# Reading side-chain swaps in a minibinder for an Enterococcus SH3 domain-containing protein

The target is an SH3 domain-containing protein from Enterococcus.

Target sequence: MNFFTANSQQTAAWGISEKGSFTLNTAIHLRTAPTPQAQSIAVLQAGQTIHYEAFAHEQGYVWLRQKRANGTYGYLATGRSDGKQRIGASWGIFK

Starting binder: LEELRAFFLREGSEELAREFVELAAVDPELARELERANRENSDPREAIRRFYRLAERFLEEAEEDEERASRYRRFLRALRREFGP

Computed backbone of the complex, before any changes:
Amino acid sequence: MNFFTANSQQTAAWGISEKGSFTLNTAIHLRTAPTPQAQSIAVLQAGQTIHYEAFAHEQGYVWLRQKRANGTYGYLATGRSDGKQRIGASWGIFK
Amino acid sequence: LEELRAFFLREGSEELAREFVELAAVDPELARELERANRENSDPREAIRRFYRLAERFLEEAEEDEERASRYRRFLRALRREFGP
Repeated sequence: MNFFTANSQQTAAWGISEKGSFTLNTAIHLRTAPTPQAQSIAVLQAGQTIHYEAFAHEQGYVWLRQKRANGTYGYLATGRSDGKQRIGASWGIFK
Repeated sequence: LEELRAFFLREGSEELAREFVELAAVDPELARELERANRENSDPREAIRRFYRLAERFLEEAEEDEERASRYRRFLRALRREFGP
């Protein structure tokens, strides 16, 4: 067993661990990585709720990471960020 | 102590700064670890990530020490209010 190998994959170490839910108030791309240039997996719609397990401020946005049923991660931008704090309105409601 | 308190007041809120001071009174070891994380990380984003990890680890290890656990939870809540999702 190699703890460095497990940690170096970075999926478990990405962002800050936090479980919660987010309900969109607008349509948002669910992406393959926490960057606006990443491929879109789907376009989630206003009123949809996702359950996230980590968040991070990256690339000008507040990203949520959700573990998808097929075992991969999806990343959802929820508003603008200065790298530490949210700037302006959230694109939904956190619970 | 004063340098990190000033950071929390400047970049966060009076609440976060106050909770750090109260935490330091109860658990000087965690306060020292938070100060070290702040000094060692010029990138505020990485420092904040370490503050979370440290406080969460201490909270998990507190188990039945509810006085300490209460302070850790208050500090984490204040962090999340200022630097959360």

All the structures and binding outcomes here are computed predictions, and none has been measured.

## Ile48 to Leu

Ile48, in the binder's helix 4, rests against the target's Lys84. Can its isomer leucine do the same job?

Result: The swap is predicted to be damaging, and the starting binder remains the working design. The model cannot place the mutant with confidence. Leucine branches farther from the backbone, so the fit may depend on shape as well as hydrophobicity.

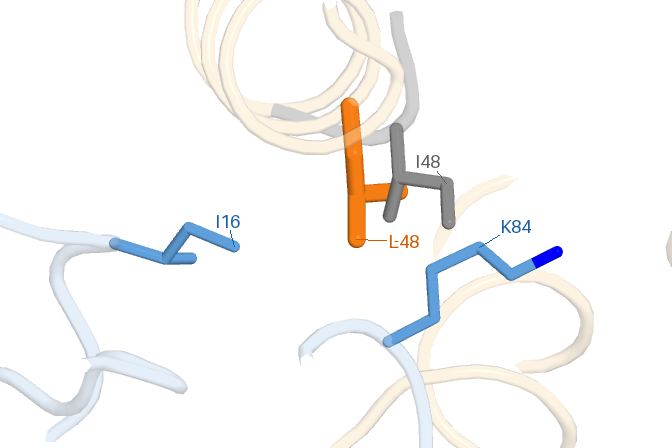
Ile48 to Leu near target Ile16 and Lys84, with the old side chain gray, the new one orange and target residues blue. The close-ups each come from a single predicted structure, whose polar contacts are dashed; the text follows the consensus of the predictions, so the two can differ.

## Pro85 to Ile

The binder's last residue, Pro85, lies against target Glu18, Phe55 and Phe94. How does isoleucine fare there?

Result: This mutant is less likely to bind, by the model, and is dropped. No reliable pose emerges. Proline's compact, rigid ring probably suits this partly aromatic patch better than a branched chain.

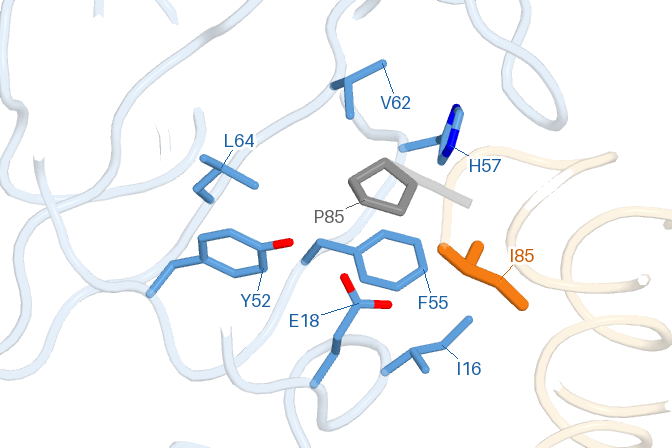
Pro85 to Ile, overlaid on the earlier pose, with target residues including Glu18, Tyr52 and Phe55.

## Glu56 to Tyr

Glu56, in helix 4, only grazes the target's Ser17. What happens with tyrosine in its place?

Result: The swap is predicted to boost binding and enters the working design. Tyr56 hydrogen-bonds to target Glu18, although binder Pro85 loses its contact with that residue. A hydrogen-bond donor is likely a better neighbor for Glu18 than another negative charge.

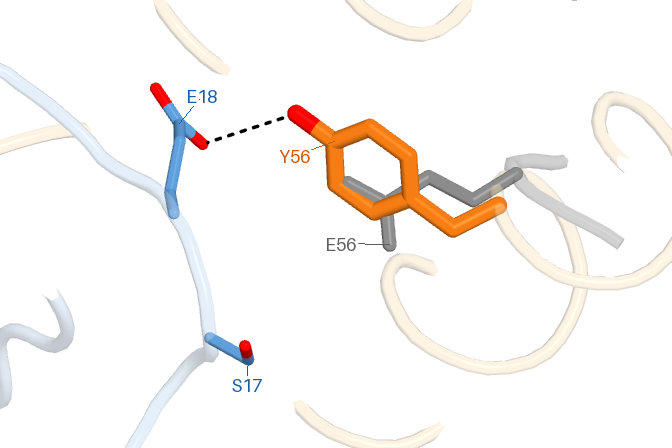
Glu56 to Tyr beside target Ser17 and Glu18.

## Pro44 to Asp

Pro44, also in helix 4, leans on the target's Lys84. What does a short acidic side chain do here?

Result: The mutant is superior by the score, so Asp44 is carried forward. It keeps the packing and adds a salt bridge to Lys84, which already pairs with binder Glu11. That added attraction plausibly explains the gain.

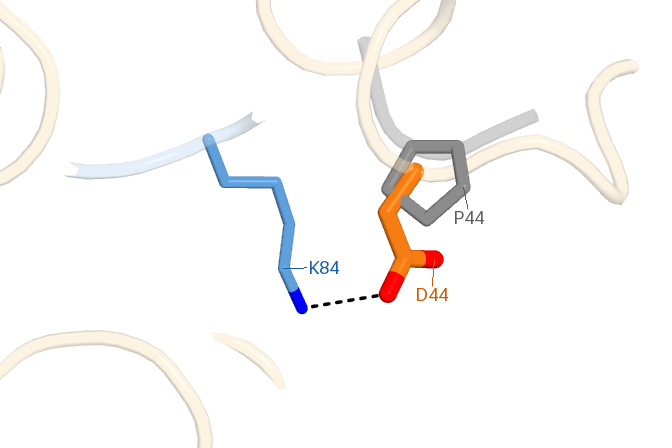
Pro44 to Asp beside target Lys84.

## Glu11 to Lys and Tyr52 to Val

Glu11, in helix 1, forms a salt bridge with target Lys84, while the binder's Tyr52, in helix 4, sits against target Ile16 and Phe55. What follows from reversing the charge of one and shrinking the other?

Result: The pair is predicted to be severely damaging and is discarded. The mutant has no dependable pose. Lysine could repel Lys84 and valine could leave a gap, but their effects cannot be separated.

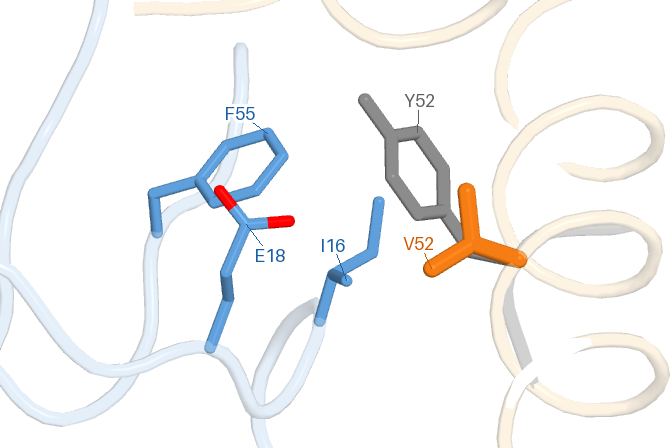
Tyr52 to Val, overlaid on the earlier pose, with target Ile16, Glu18 and Phe55.

## Arg49 to Glu

Arg49, in helix 4, makes a salt bridge with the target's Glu58. How does the interface respond to the opposite charge?

Result: The swap is predicted to be tolerated, with no clear gain, so Arg49 stays. Glu49 gives up the bridge and lies against target Ile16. Either the bridge contributes little or the new packing offsets its loss.

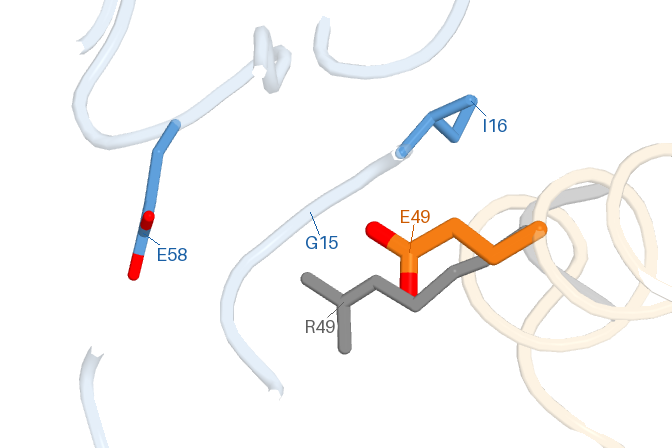
Arg49 to Glu with target Gly15, Ile16 and Glu58.

## Glu82 to Asn and Gly84 to Ile

Glu82, in helix 5, has a backbone hydrogen bond with target Gln85, and Gly84, in the binder's tail, has one with target His57. Do the side chains matter at such positions?

Result: By the model, this mutant is far less likely to bind, and neither swap is kept. Its placement is uncertain. Isoleucine may crowd a spot where glycine fits, though Asn82 could also contribute.

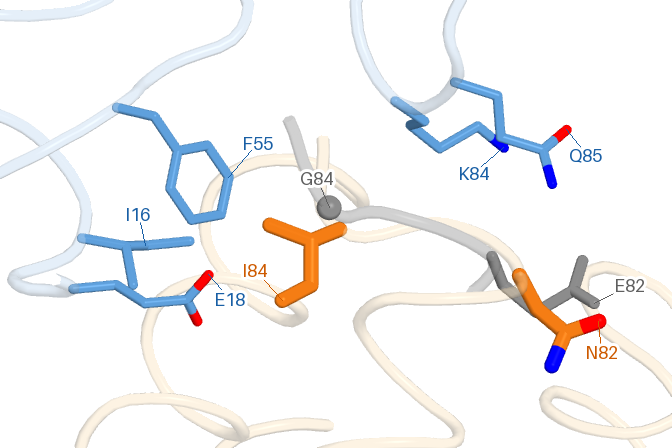
Gly84 to Ile and Glu82 to Asn, overlaid on the earlier pose, with target residues including Phe55, Lys84 and Gln85.

## Tyr52 to Phe

The binder's Tyr52 touches target Ile16 and Phe55. What is the effect of removing just its hydroxyl?

Result: The swap is predicted to be advantageous, and Phe52 joins the working design. It touches the same two residues, so the contacts alone do not explain the gain. A wholly nonpolar ring may sit more comfortably against these hydrophobic partners.

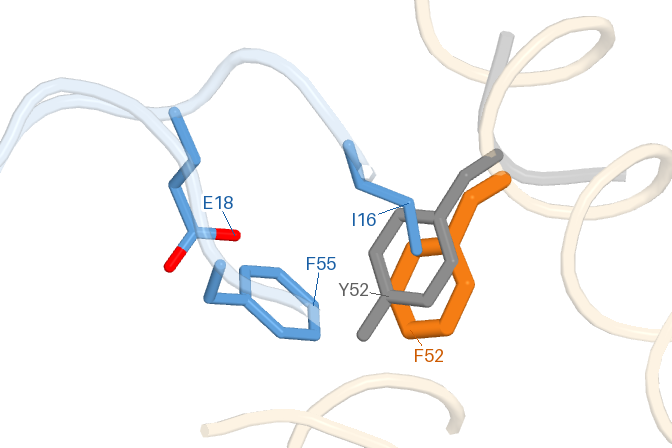
Tyr52 to Phe with target Ile16, Glu18 and Phe55.

## Tyr56 to Phe and Gly84 to Met

Tyr56 now rests on target Ile16 and hydrogen-bonds to Glu18, while Gly84 bonds through the backbone to target His57. What if the first loses its hydroxyl and the second gains a flexible side chain?

Result: Together the swaps are predicted to diminish binding sharply, and both are dropped. The model settles on no trustworthy pose. Phenylalanine cannot make the hydroxyl's bond and methionine may crowd the tail; either or both could be responsible.

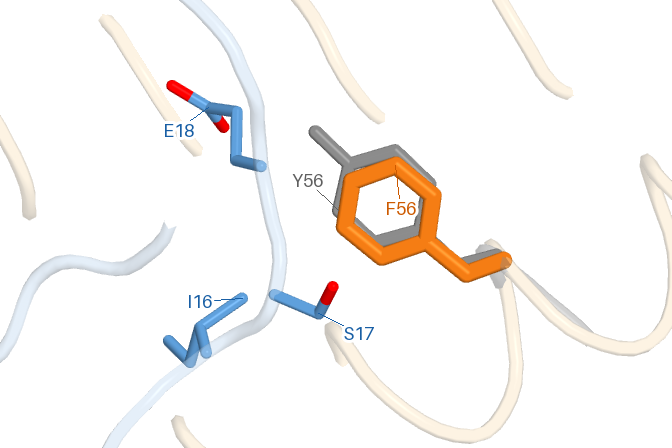
Tyr56 to Phe, overlaid on the earlier pose, with target Ile16, Ser17 and Glu18.

## Phe83 to Leu

Phe83, in helix 5, covers target Lys84 and Gln85 and has a backbone hydrogen bond with His57. Can leucine stand in for the ring?

Result: The mutant is inferior by the score, so Phe83 remains. Leu83 keeps only the Gln85 contact. Elsewhere, binder Arg53 loses its bonds to the backbone of target Ala13 and Gly15, while binder Arg49 picks up Gly15 and Ile16 and Pro85 regains Glu18. The broader ring probably seats this end of the helix better.

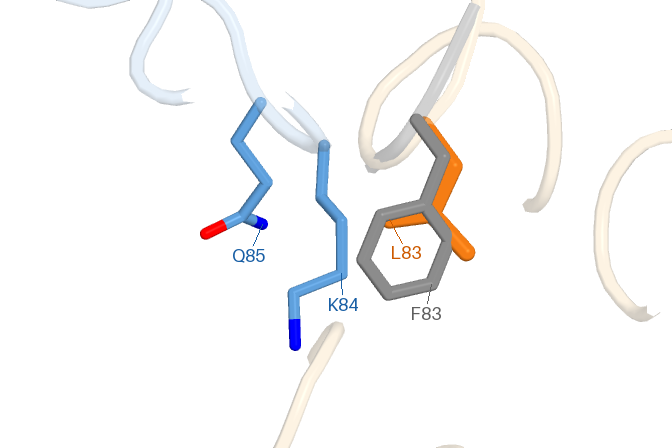
Phe83 to Leu with target Lys84 and Gln85.

## Asp44 to Glu and Arg80 to Ile

Asp44 packs and forms a salt bridge with target Lys84, and Arg80, in helix 5, does both with target Glu18. How do a longer acid and an uncharged side chain compare?

Result: The combination is much inferior by the score and is set aside. Glu44 keeps its bridge without the packing, and Ile80 scarcely reaches Glu18. Binder residues Glu82 and Phe83 lose contacts with target Gln85 and Lys84, respectively, though Pro85 gains one with the target's Tyr52. The missing Glu18 bridge is a plausible cause, but it is not tested alone.

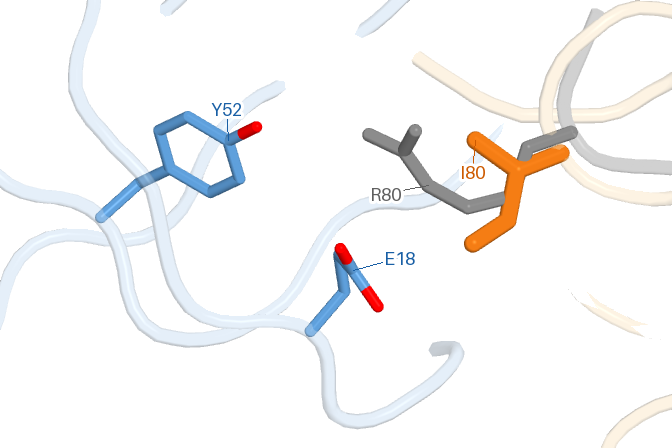
Arg80 to Ile with target Glu18 and Tyr52.

## Glu11 to Asp

Glu11 has a salt bridge with target Lys84 and a backbone hydrogen bond with Gln85. Does the length of this acid matter?

Result: Predicted binding is about the same, and the working design keeps Glu11. Asp11 makes both interactions, and binder Tyr56 gains packing against target Glu18. Charge seems to count for more than reach here.

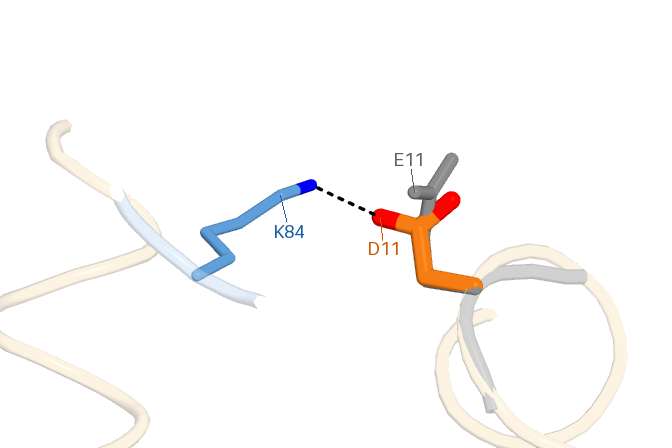
Glu11 to Asp beside target Lys84.

## Ala69 to Asp and Glu82 to Lys

Both positions are in helix 5, where Ala69 has no lasting contact with the target and Glu82 hydrogen-bonds to target Gln85. What comes of adding one charge and reversing another?

Result: The model finds this mutant more likely to bind, and both swaps are carried forward. Asp69 still makes no steady contact, while Lys82 both bonds to and lies along Gln85. Binder Arg49 gains packing on target Ile16, but binder Glu11 and Phe83 lose Gln85, and Arg53 loses its bond to target Gly15. Lysine's added packing may help, although neither swap can be credited separately.

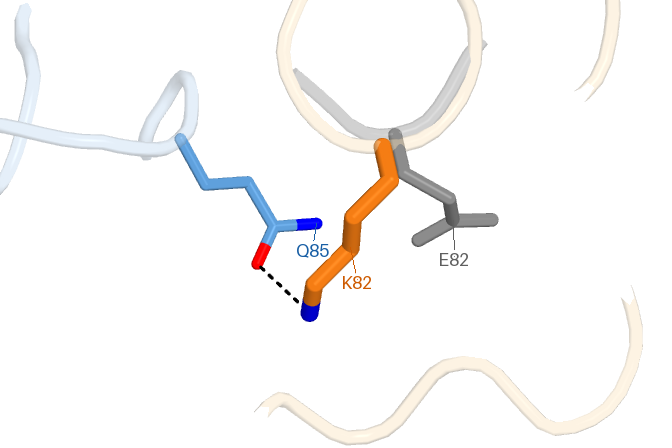
Glu82 to Lys beside target Gln85.

## Arg45 to Asn and Arg80 to Lys

Arg45, in helix 4, only brushes target His57, Gly83 and Lys84, whereas Arg80 packs and forms a salt bridge with target Glu18. How do two smaller polar residues perform?

Result: The pair is predicted to diminish binding, so both arginines stay. Asn45 gains a hydrogen bond to the backbone of Gly83, but Lys80 hardly meets Glu18. Arginine's reach may matter at position 80, though this swap, like the isoleucine one, comes with a second change.

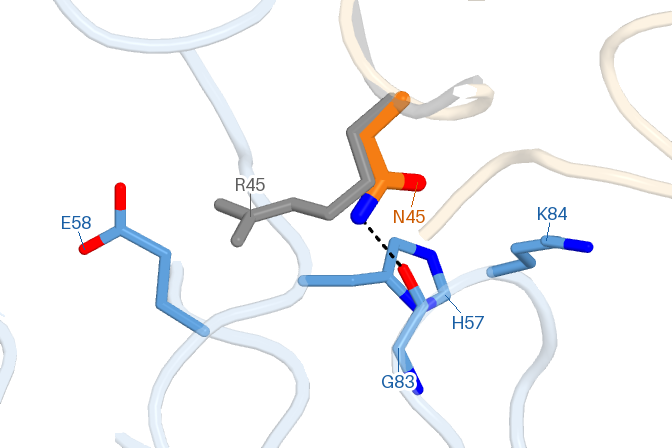
Arg45 to Asn with target His57, Glu58, Gly83 and Lys84.

## Gly84 to Ala

Gly84 makes its backbone hydrogen bond with target His57. What difference does a single methyl group make?

Result: The swap is predicted to be highly damaging, and glycine is retained. Ala84 loses the bond and only skims target Phe55 and His57. The tail probably needs glycine's small size or its unusual backbone angles, which would also fit the mutants carrying isoleucine or methionine here.

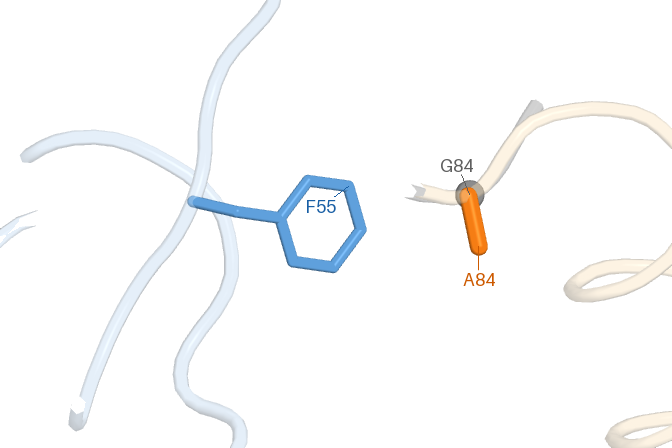
Gly84 to Ala beside target Phe55.

## Phe52 to Gln

Phe52 lies against target Ile16 and Phe55. How does a polar amide behave in this spot?

Result: The mutant is much less likely to bind, by the model, so Phe52 stays. Gln52 holds no steady contact and the binder shifts. Its Arg49 loses target Ile16, Tyr56 loses its bond to Glu18, and Lys82 stops packing against Gln85. A large nonpolar ring appears to anchor the pose, consistent with the tyrosine and valine results.

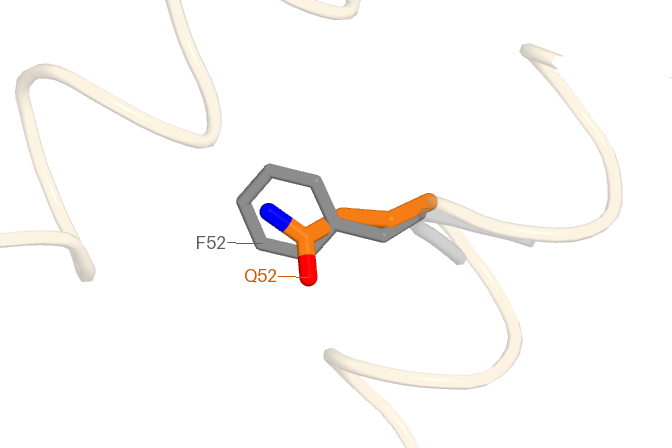
Phe52 to Gln, with the earlier binder overlaid on the mutant's pose.

## Arg49 to Lys

In the working design, Arg49 hydrogen-bonds to the backbone of target Ala13 and rests on Gly15 and Ile16. Is lysine an equivalent?

Result: The swap is predicted to be tolerated but brings no clear benefit, and it is not adopted. Lys49 keeps only the Ile16 contact, while binder Arg53 regains its bond to the Gly15 backbone. Since glutamate also scores much like arginine, this position seems fairly indifferent to charge.

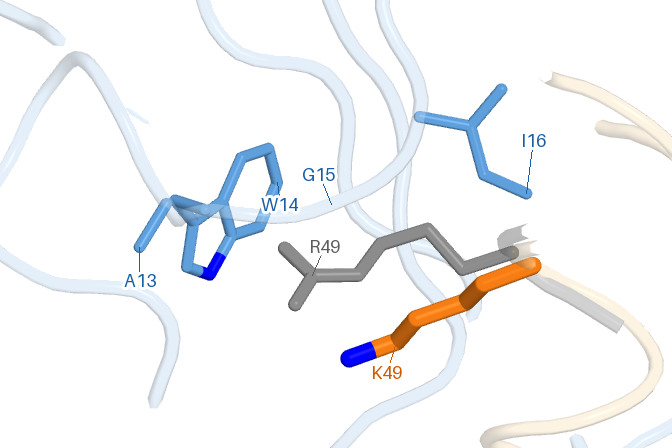
Arg49 to Lys with target Ala13, Trp14, Gly15 and Ile16.

## The final design and what the target favors

The best design carries Pro44 to Asp, Tyr52 to Phe, Glu56 to Tyr, Ala69 to Asp and Glu82 to Lys. It is far superior to the start by the score, and its interface is modelled with confidence.

Final binder: LEELRAFFLREGSEELAREFVELAAVDPELARELERANRENSDDREAIRRFFRLAYRFLEEAEEDEERDSRYRRFLRALRRKFGP

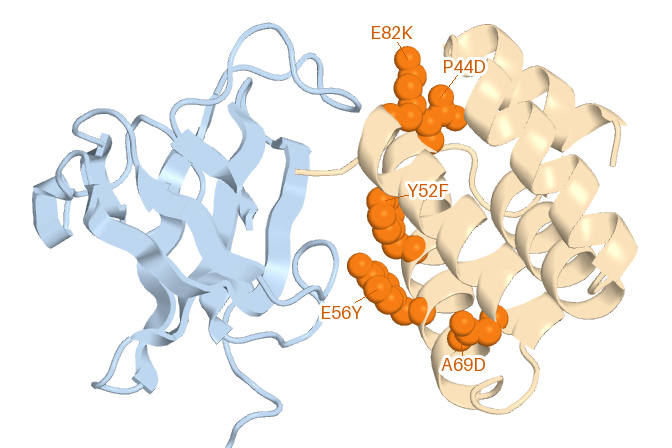
The final complex, with the target pale blue, the binder pale orange and side chains that differ from the start as orange spheres.

The predictions favor surrounding the target's Lys84 with both charge and packing: an acid of either length at binder position 11, aspartate at 44, isoleucine at 48 and phenylalanine at 83. Against target Ile16 and Phe55, they favor a nonpolar aromatic ring at 52. Target Glu18 is best met by tyrosine at 56 and probably arginine at 80, though the evidence for arginine comes from paired swaps. Lysine at 82 suits target Gln85, with the same caveat, and position 49 accepts several long polar side chains.

In the binder's tail, the model favors glycine at 84, bonded to target His57, followed by proline against target Phe55 and Phe94. The predictions argue against any side chain at 84, a polar amide at 52, and seemingly mild hydrophobic substitutions at 48, 83 and 85, where shape appears to matter.